# Nanobody variants against Stage II sporulation protein P

The target was Stage II sporulation protein P from Sporosarcina.

Target sequence: MMQKTWKTESLRFVKMVFDIHRDSIARKDSTFIANGKEYAKVALIVSRTSKNYDENVDFAELLHAKIEQKYPGISRGVIVKNGKAQSTYNQDLIGESVLMNIGGIDNTLEEEFRAADILATIIKEIIETN

Starting nanobody (numbered sequentially, not by an antibody scheme): QVQLQESGGGLVQAGGSLRLSCAASGSTDGIYGTGWYRQAPGKEREFVAAIAKLGRIVYRDSVKGRFTISRDNAKNTVYLQMNSLKPEDTAVYYCAAHVPRSARASTYWGQGTQVTVSS

A model of the two together, with the target as the first chain:
Amino acid sequence: MMQKTWKTESLRFVKMVFDIHRDSIARKDSTFIANGKEYAKVALIVSRTSKNYDENVDFAELLHAKIEQKYPGISRGVIVKNGKAQSTYNQDLIGESVLMNIGGIDNTLEEEFRAADILATIIKEIIETN
Amino acid sequence: QVQLQESGGGLVQAGGSLRLSCAASGSTDGIYGTGWYRQAPGKEREFVAAIAKLGRIVYRDSVKGRFTISRDNAKNTVYLQMNSLKPEDTAVYYCAAHVPRSARASTYWGQGTQVTVSS
């Protein structure tokens, strides 16, 4: 999955940035089952080396709480990347930025789409309260 | 490394109020979110409210306007003021603290405090 960035927008125009990836973990660790349907789990990834680390974590915790409110069990929570992991995240650019791992290597596209629909609903809600 | 102690539960008549407290001890600097969950007998545990380290707050829709979460940083304590209580608010209330970590997030839980709302 390629990272997407907002590099040419004015500061007033860009409010939030999300980077979308797939995790390299097994299906048993990346799959949530509710009401007979399988969903890819979501992890919220923040880089410790980000200039906006505290704000990035705070935003990720808000997102985690909103997911837990509506779809308990689908969020794996906030995970901090410490080392030389890919550090091209947009978190240095803006405080309201997080990387989302949606599912793992063995999740189906349908499971990932179900999770993405949930996330879109939650992100829309956050945007509408701004 | 984080211990959470809930207090403030009890029996109250419908329409009444209670204030729950969650005192955190241990390695509290790593806490980025603290919140309340509740579980009624025979039901799944459900989210109630949370406050993030920088002050953002989320409420379950059914308690919004009746419950208020707040924080006293000097005491490492988070409060849940519960007003206009209803019998359906009856549950064990659990405090949870989220500590982001490199491999996976750690969530620390208190032992719970019973809230019973009589009609």

All structures and outcomes below came from computational prediction, and none was measured in an experiment.

1. Leu54Thr, in the nanobody's CDR2, was predicted to be deleterious relative to the starting design, which served as the first reference. Leucine had rested against target Asp54, Glu55 and Asp58, with its backbone hydrogen-bonded to Asp58. The mutant could not be placed reliably on the target. The shorter, β-branched threonine probably covered this stretch of helix less well.

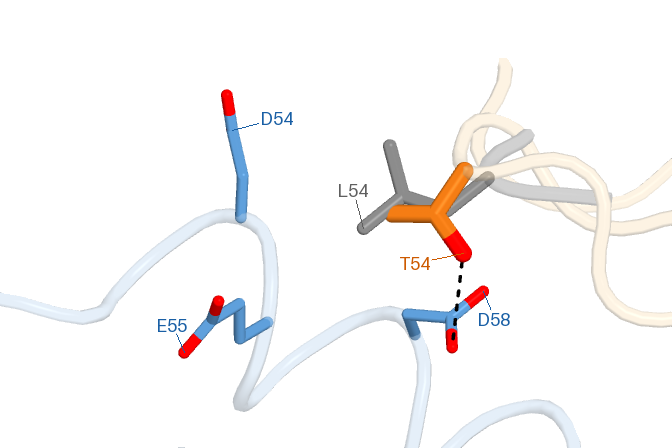
Leu54Thr beside target Asp54, Glu55 and Asp58, with the old side chain in gray, the new one in orange and target residues in blue. Each close-up shows one of several predicted models, with close polar atoms joined by dashes; the description keeps to bonds found in a majority of the models.

2. With Pro100Ile, in CDR3, the modelled interaction got weaker. Proline had lain against Val78 and Val80 on a target strand, whereas the mutant's binding position was uncertain. Isoleucine is also hydrophobic, which suggested that the shape of the proline ring, or its restraint on the loop, mattered.

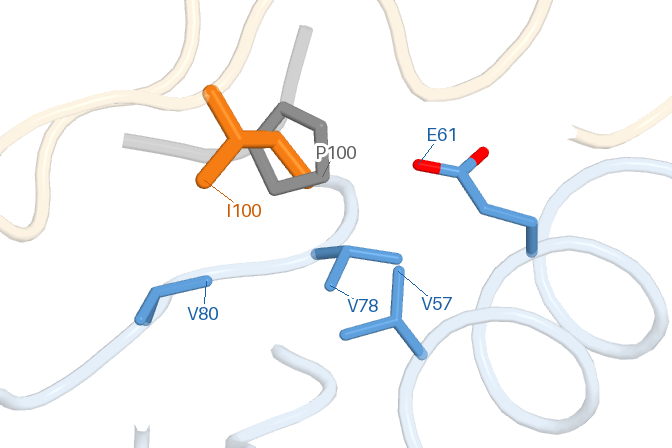
Pro100Ile with target Val57, Glu61, Val78 and Val80.

3. Arg101Ile, also in CDR3, was predicted to be neutral and was not kept. Arginine had held target Val80 through a hydrogen bond between the two backbones, while isoleucine only grazed that residue. Since the original contact used the main chain, the arginine side chain may have contributed little.

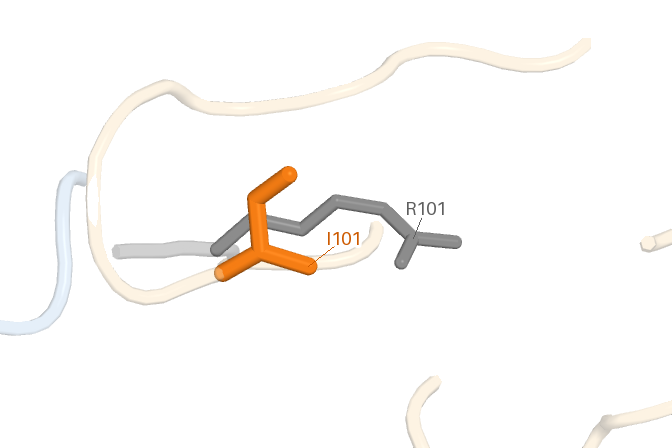
Arg101Ile, with no target residue near enough to be drawn.

4. Val58Leu, in CDR2, left computed binding about the same, and the reference kept valine. Both side chains sat against Ala65 and Lys66 of the target helix, so there appeared to be room for a slightly longer aliphatic residue. Nanobody His98 also gained packing against target Glu61, without evident benefit.

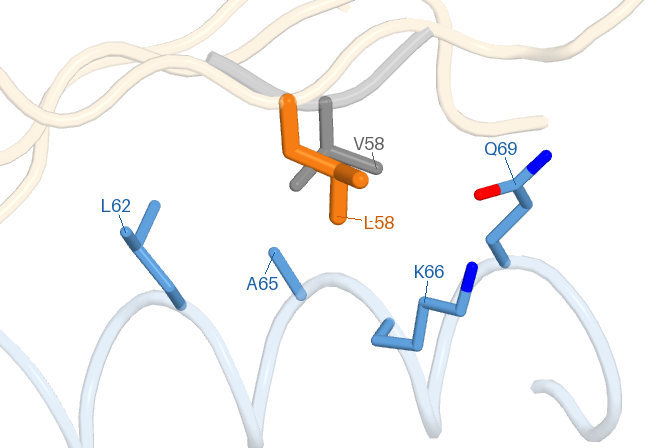
Val58Leu with target Leu62, Ala65, Lys66 and Gln69.

5. Val58Glu was predicted to be tolerated, with no advantage over the reference. Glutamate retained the contacts with target Ala65 and Lys66, reached Leu62 and formed a salt bridge with Lys66. Its methylene groups plausibly stood in for valine, while the cost of partly burying a charge may have offset the salt bridge.

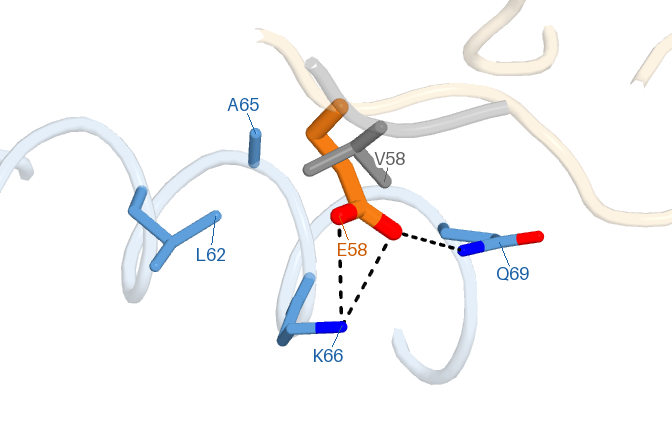
Val58Glu with target Leu62, Ala65, Lys66 and Gln69.

6. The CDR3 mutant His98Leu was expected to be a weaker binder. Histidine had hydrogen-bonded to target Glu61 and leaned on target His64. No dependable arrangement emerged for the mutant complex, but a leucine side chain cannot form that hydrogen bond, a likely cause of the loss.

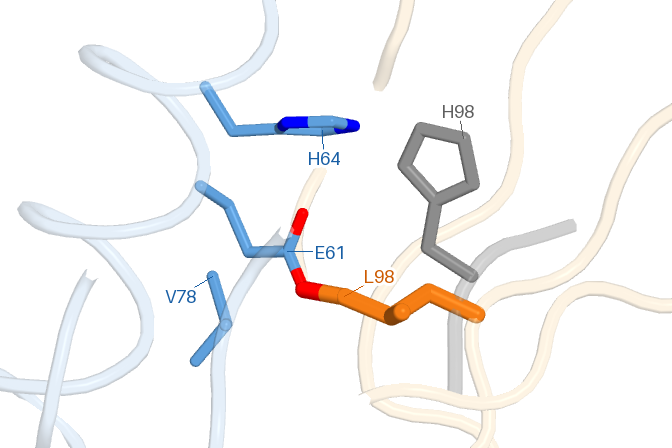
His98Leu with target Glu61, His64 and Val78.

7. Ala105Ile, further along CDR3, was predicted to be damaging. The alanine had fitted against target Gly77, where the lack of a side chain allows a close approach. The mutant's placement was unreliable, so crowding by the larger isoleucine was only a plausible explanation.

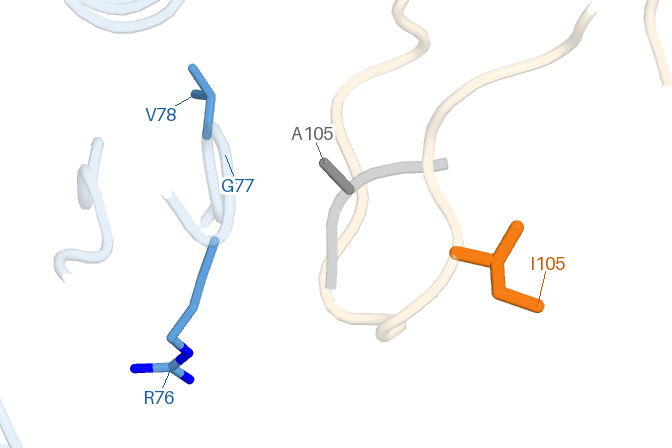
Ala105Ile laid onto the pose of the reference, with target Arg76, Gly77 and Val78.

8. Computed binding went up with the CDR3 substitution Ala103Gly, and this mutant became the reference. Alanine had only brushed target Ile79, and glycine made similarly faint contact with Ile79 and Val80. These contacts did not explain the gain, although glycine may have let the loop adopt a more suitable backbone conformation.

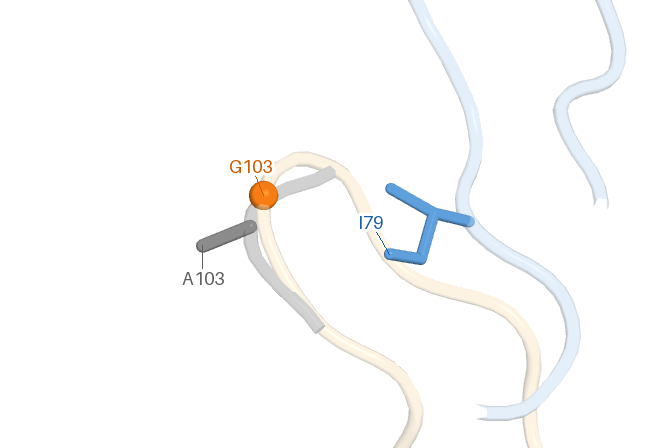
Ala103Gly with target Ile79.

9. Val58Ser, made on the new reference, weakened the modelled interaction. Valine had contacted target Ala65 and Lys66, and the serine mutant had no well-defined binding position. Given that leucine and glutamate had been tolerated earlier, serine probably offered too little hydrocarbon surface to the helix.

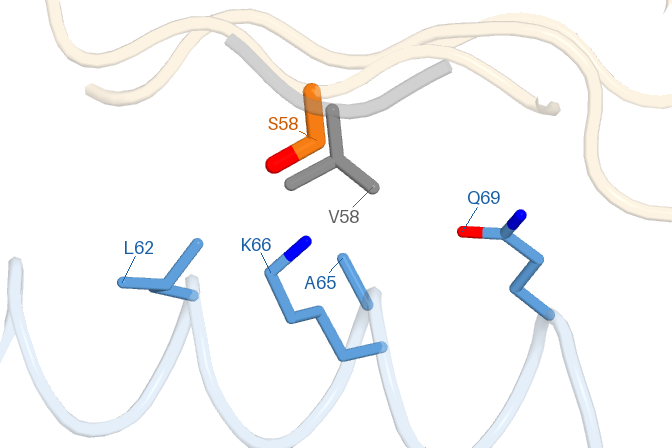
Val58Ser with target Leu62, Ala65, Lys66 and Gln69.

10. Ser102Ala, in CDR3, was predicted to be neutral and was not carried forward. Both small residues made only marginal contact with target Val80 and Asn82. The serine hydroxyl therefore seemed to add little to the interface.

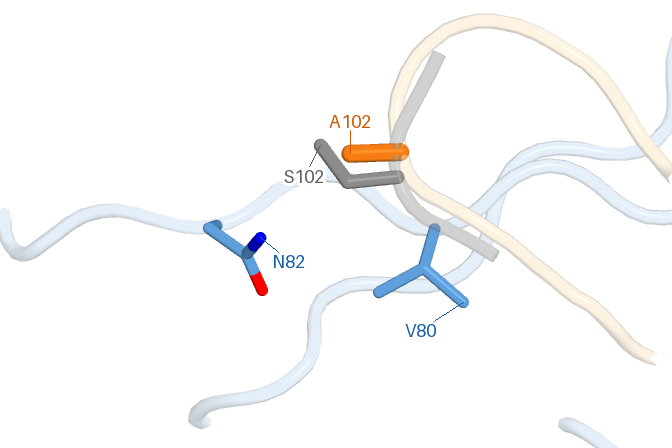
Ser102Ala with target Val80 and Asn82.

11. With Leu54Trp, computed binding went down. Tryptophan kept the packing and backbone hydrogen bond to target Asp58 but lay against target Asp54 instead of Glu55. Nanobody Ala52, Gly55 and Arg56 gained contacts with Asp58. However, nanobody Tyr59 and Asp61 lost their hydrogen bonds to target Gln69, and Arg101 lost its backbone bond to target Val80. The bulky ring may have shifted the nanobody, tightening one patch at the expense of others.

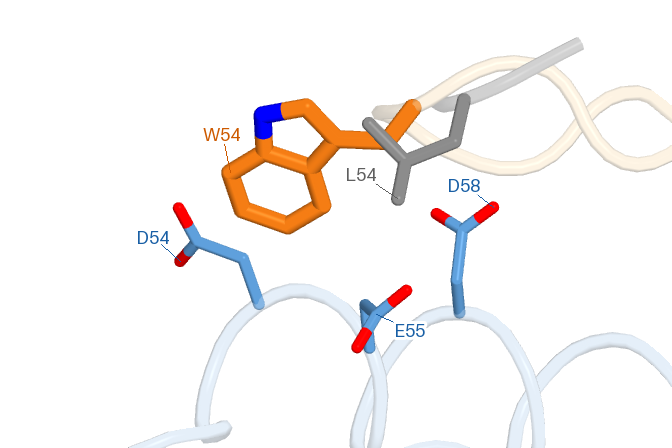
Leu54Trp with target Asp54, Glu55 and Asp58.

12. Ser102Ile made the modelled interaction much stronger and joined Gly103 in the reference. Where serine had scarcely reached target Val80 and Asn82, isoleucine packed against both. Nanobody Gly103 gained a backbone-to-backbone hydrogen bond with target Val80, Lys53 a backbone hydrogen bond to target Asp58, and Val58 a contact with target Gln69. As alanine had made no difference, the larger hydrophobic side chain was probably what seated CDR3 along the strand.

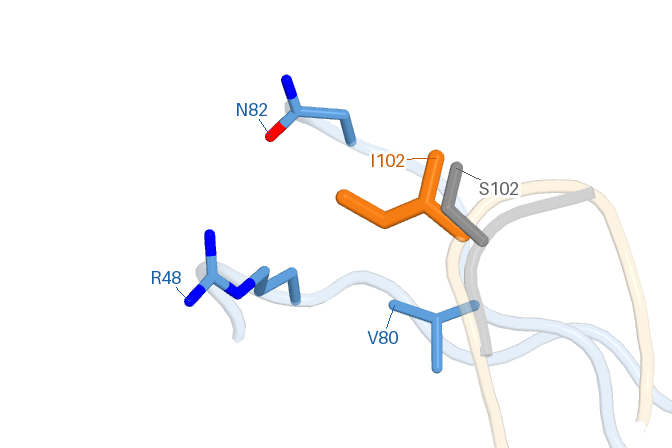
Ser102Ile with target Arg48, Val80 and Asn82.

13. Ala52Leu, in CDR2, was predicted to be beneficial and was added to the reference. Alanine had made only glancing contact with target Asp58, whereas leucine lay across Asp58, Glu61 and Leu62. It apparently filled a gap over the helix, meeting the target leucine and the aliphatic portions of the two acids. The gain came although nanobody Lys53 and Val58 lost their newly acquired contacts.

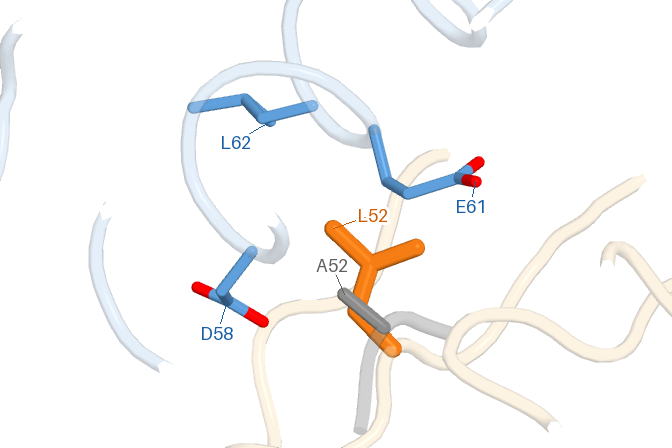
Ala52Leu with target Asp58, Glu61 and Leu62.

14. The Leu52Tyr mutant was expected to be a weaker binder than this reference. Of leucine's target partners, tyrosine retained only Glu61. Nearby contacts appeared, including a salt bridge from nanobody Lys53 to target Asp54. In the framework, however, Tyr37 lost its hydrogen bond to target Glu68, and Phe47 came away from Glu68 and Gln69. The long, rigid side chain probably fitted the gap poorly and tilted the nanobody.

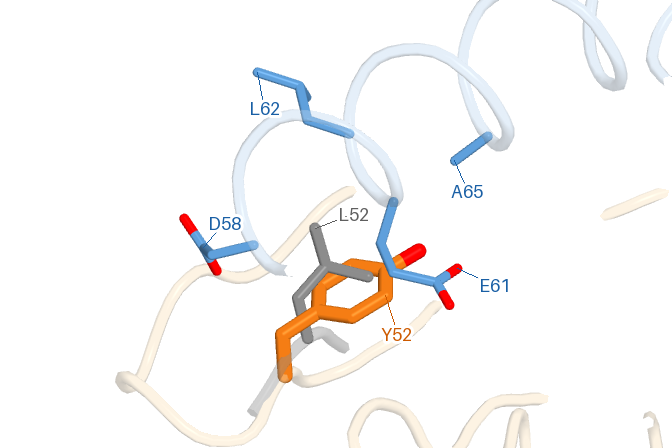
Leu52Tyr with target Asp58, Glu61, Leu62 and Ala65.

15. Computed binding fell sharply with Leu52Lys, so leucine stayed. Lysine lay against target Glu61 and formed a salt bridge with it, but gave up the packing on Asp58 and Leu62. The hydrogen bond from nanobody Tyr37 to target Glu68 was again lost. Despite the acidic surroundings, a close hydrophobic fit seemed to matter more here than a complementary charge.

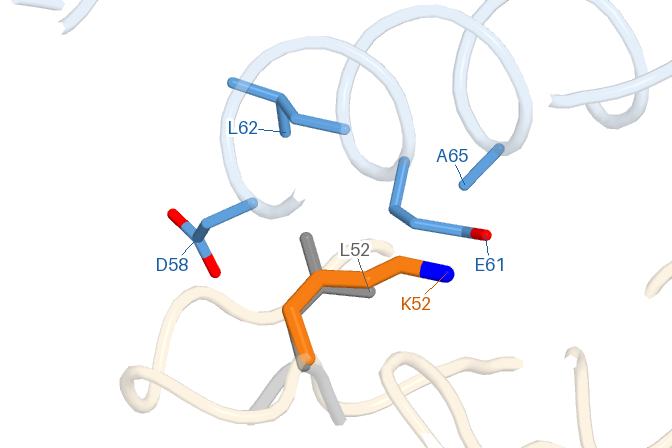
Leu52Lys with target Asp58, Glu61, Leu62 and Ala65.

The best design of the series was Ala52Leu/Ser102Ile/Ala103Gly. It was expected to be a much stronger binder than the starting nanobody, and its interface was modelled with confidence.

Final sequence: QVQLQESGGGLVQAGGSLRLSCAASGSTDGIYGTGWYRQAPGKEREFVAAILKLGRIVYRDSVKGRFTISRDNAKNTVYLQMNSLKPEDTAVYYCAAHVPRIGRASTYWGQGTQVTVSS

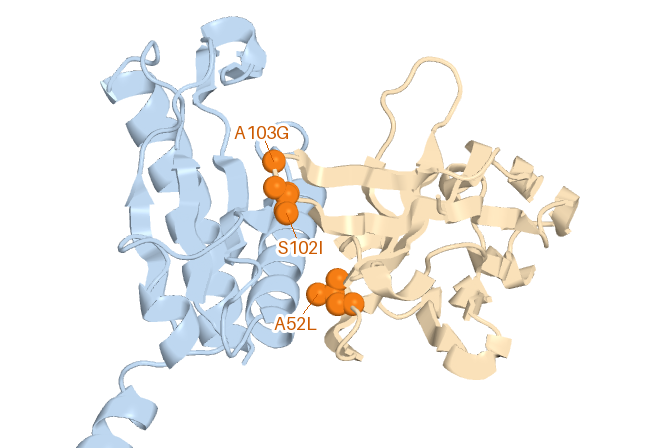
The whole final complex, with the target in pale blue, the nanobody in pale orange and the side chains that differ from the start as orange spheres.

Overall, the predictions favored a binder that engaged both the target helix from Tyr53 to Gln69 and the strand from Val78 to Val80. Against the helix, they favored leucine at nanobody positions 52 and 54, a hydrogen-bonding histidine at 98, and some aliphatic surface at 58, where valine, leucine and glutamate were comparable. Nanobody Tyr32, Tyr37, Phe47 and Asp61 also contacted this helix, and Arg56 formed salt bridges with target Asp58 and Glu96, although none of these positions was varied.

Along the strand, the predictions favored proline at nanobody position 100, glycine at 103, a small alanine at 105 and, above all, a hydrophobic isoleucine at 102. Positions 101 and 103 held target Val80 through their backbones, and 101 tolerated a very different side chain. The predictions argued against bulky aromatics at 52 or 54, lysine at 52, short polar residues at 54 or 58, leucine at 98, and isoleucine at 100 or 105. Neither salt bridge made by a substituted side chain raised computed binding, whereas well-fitting aliphatic side chains at the underfilled positions 52 and 102 did.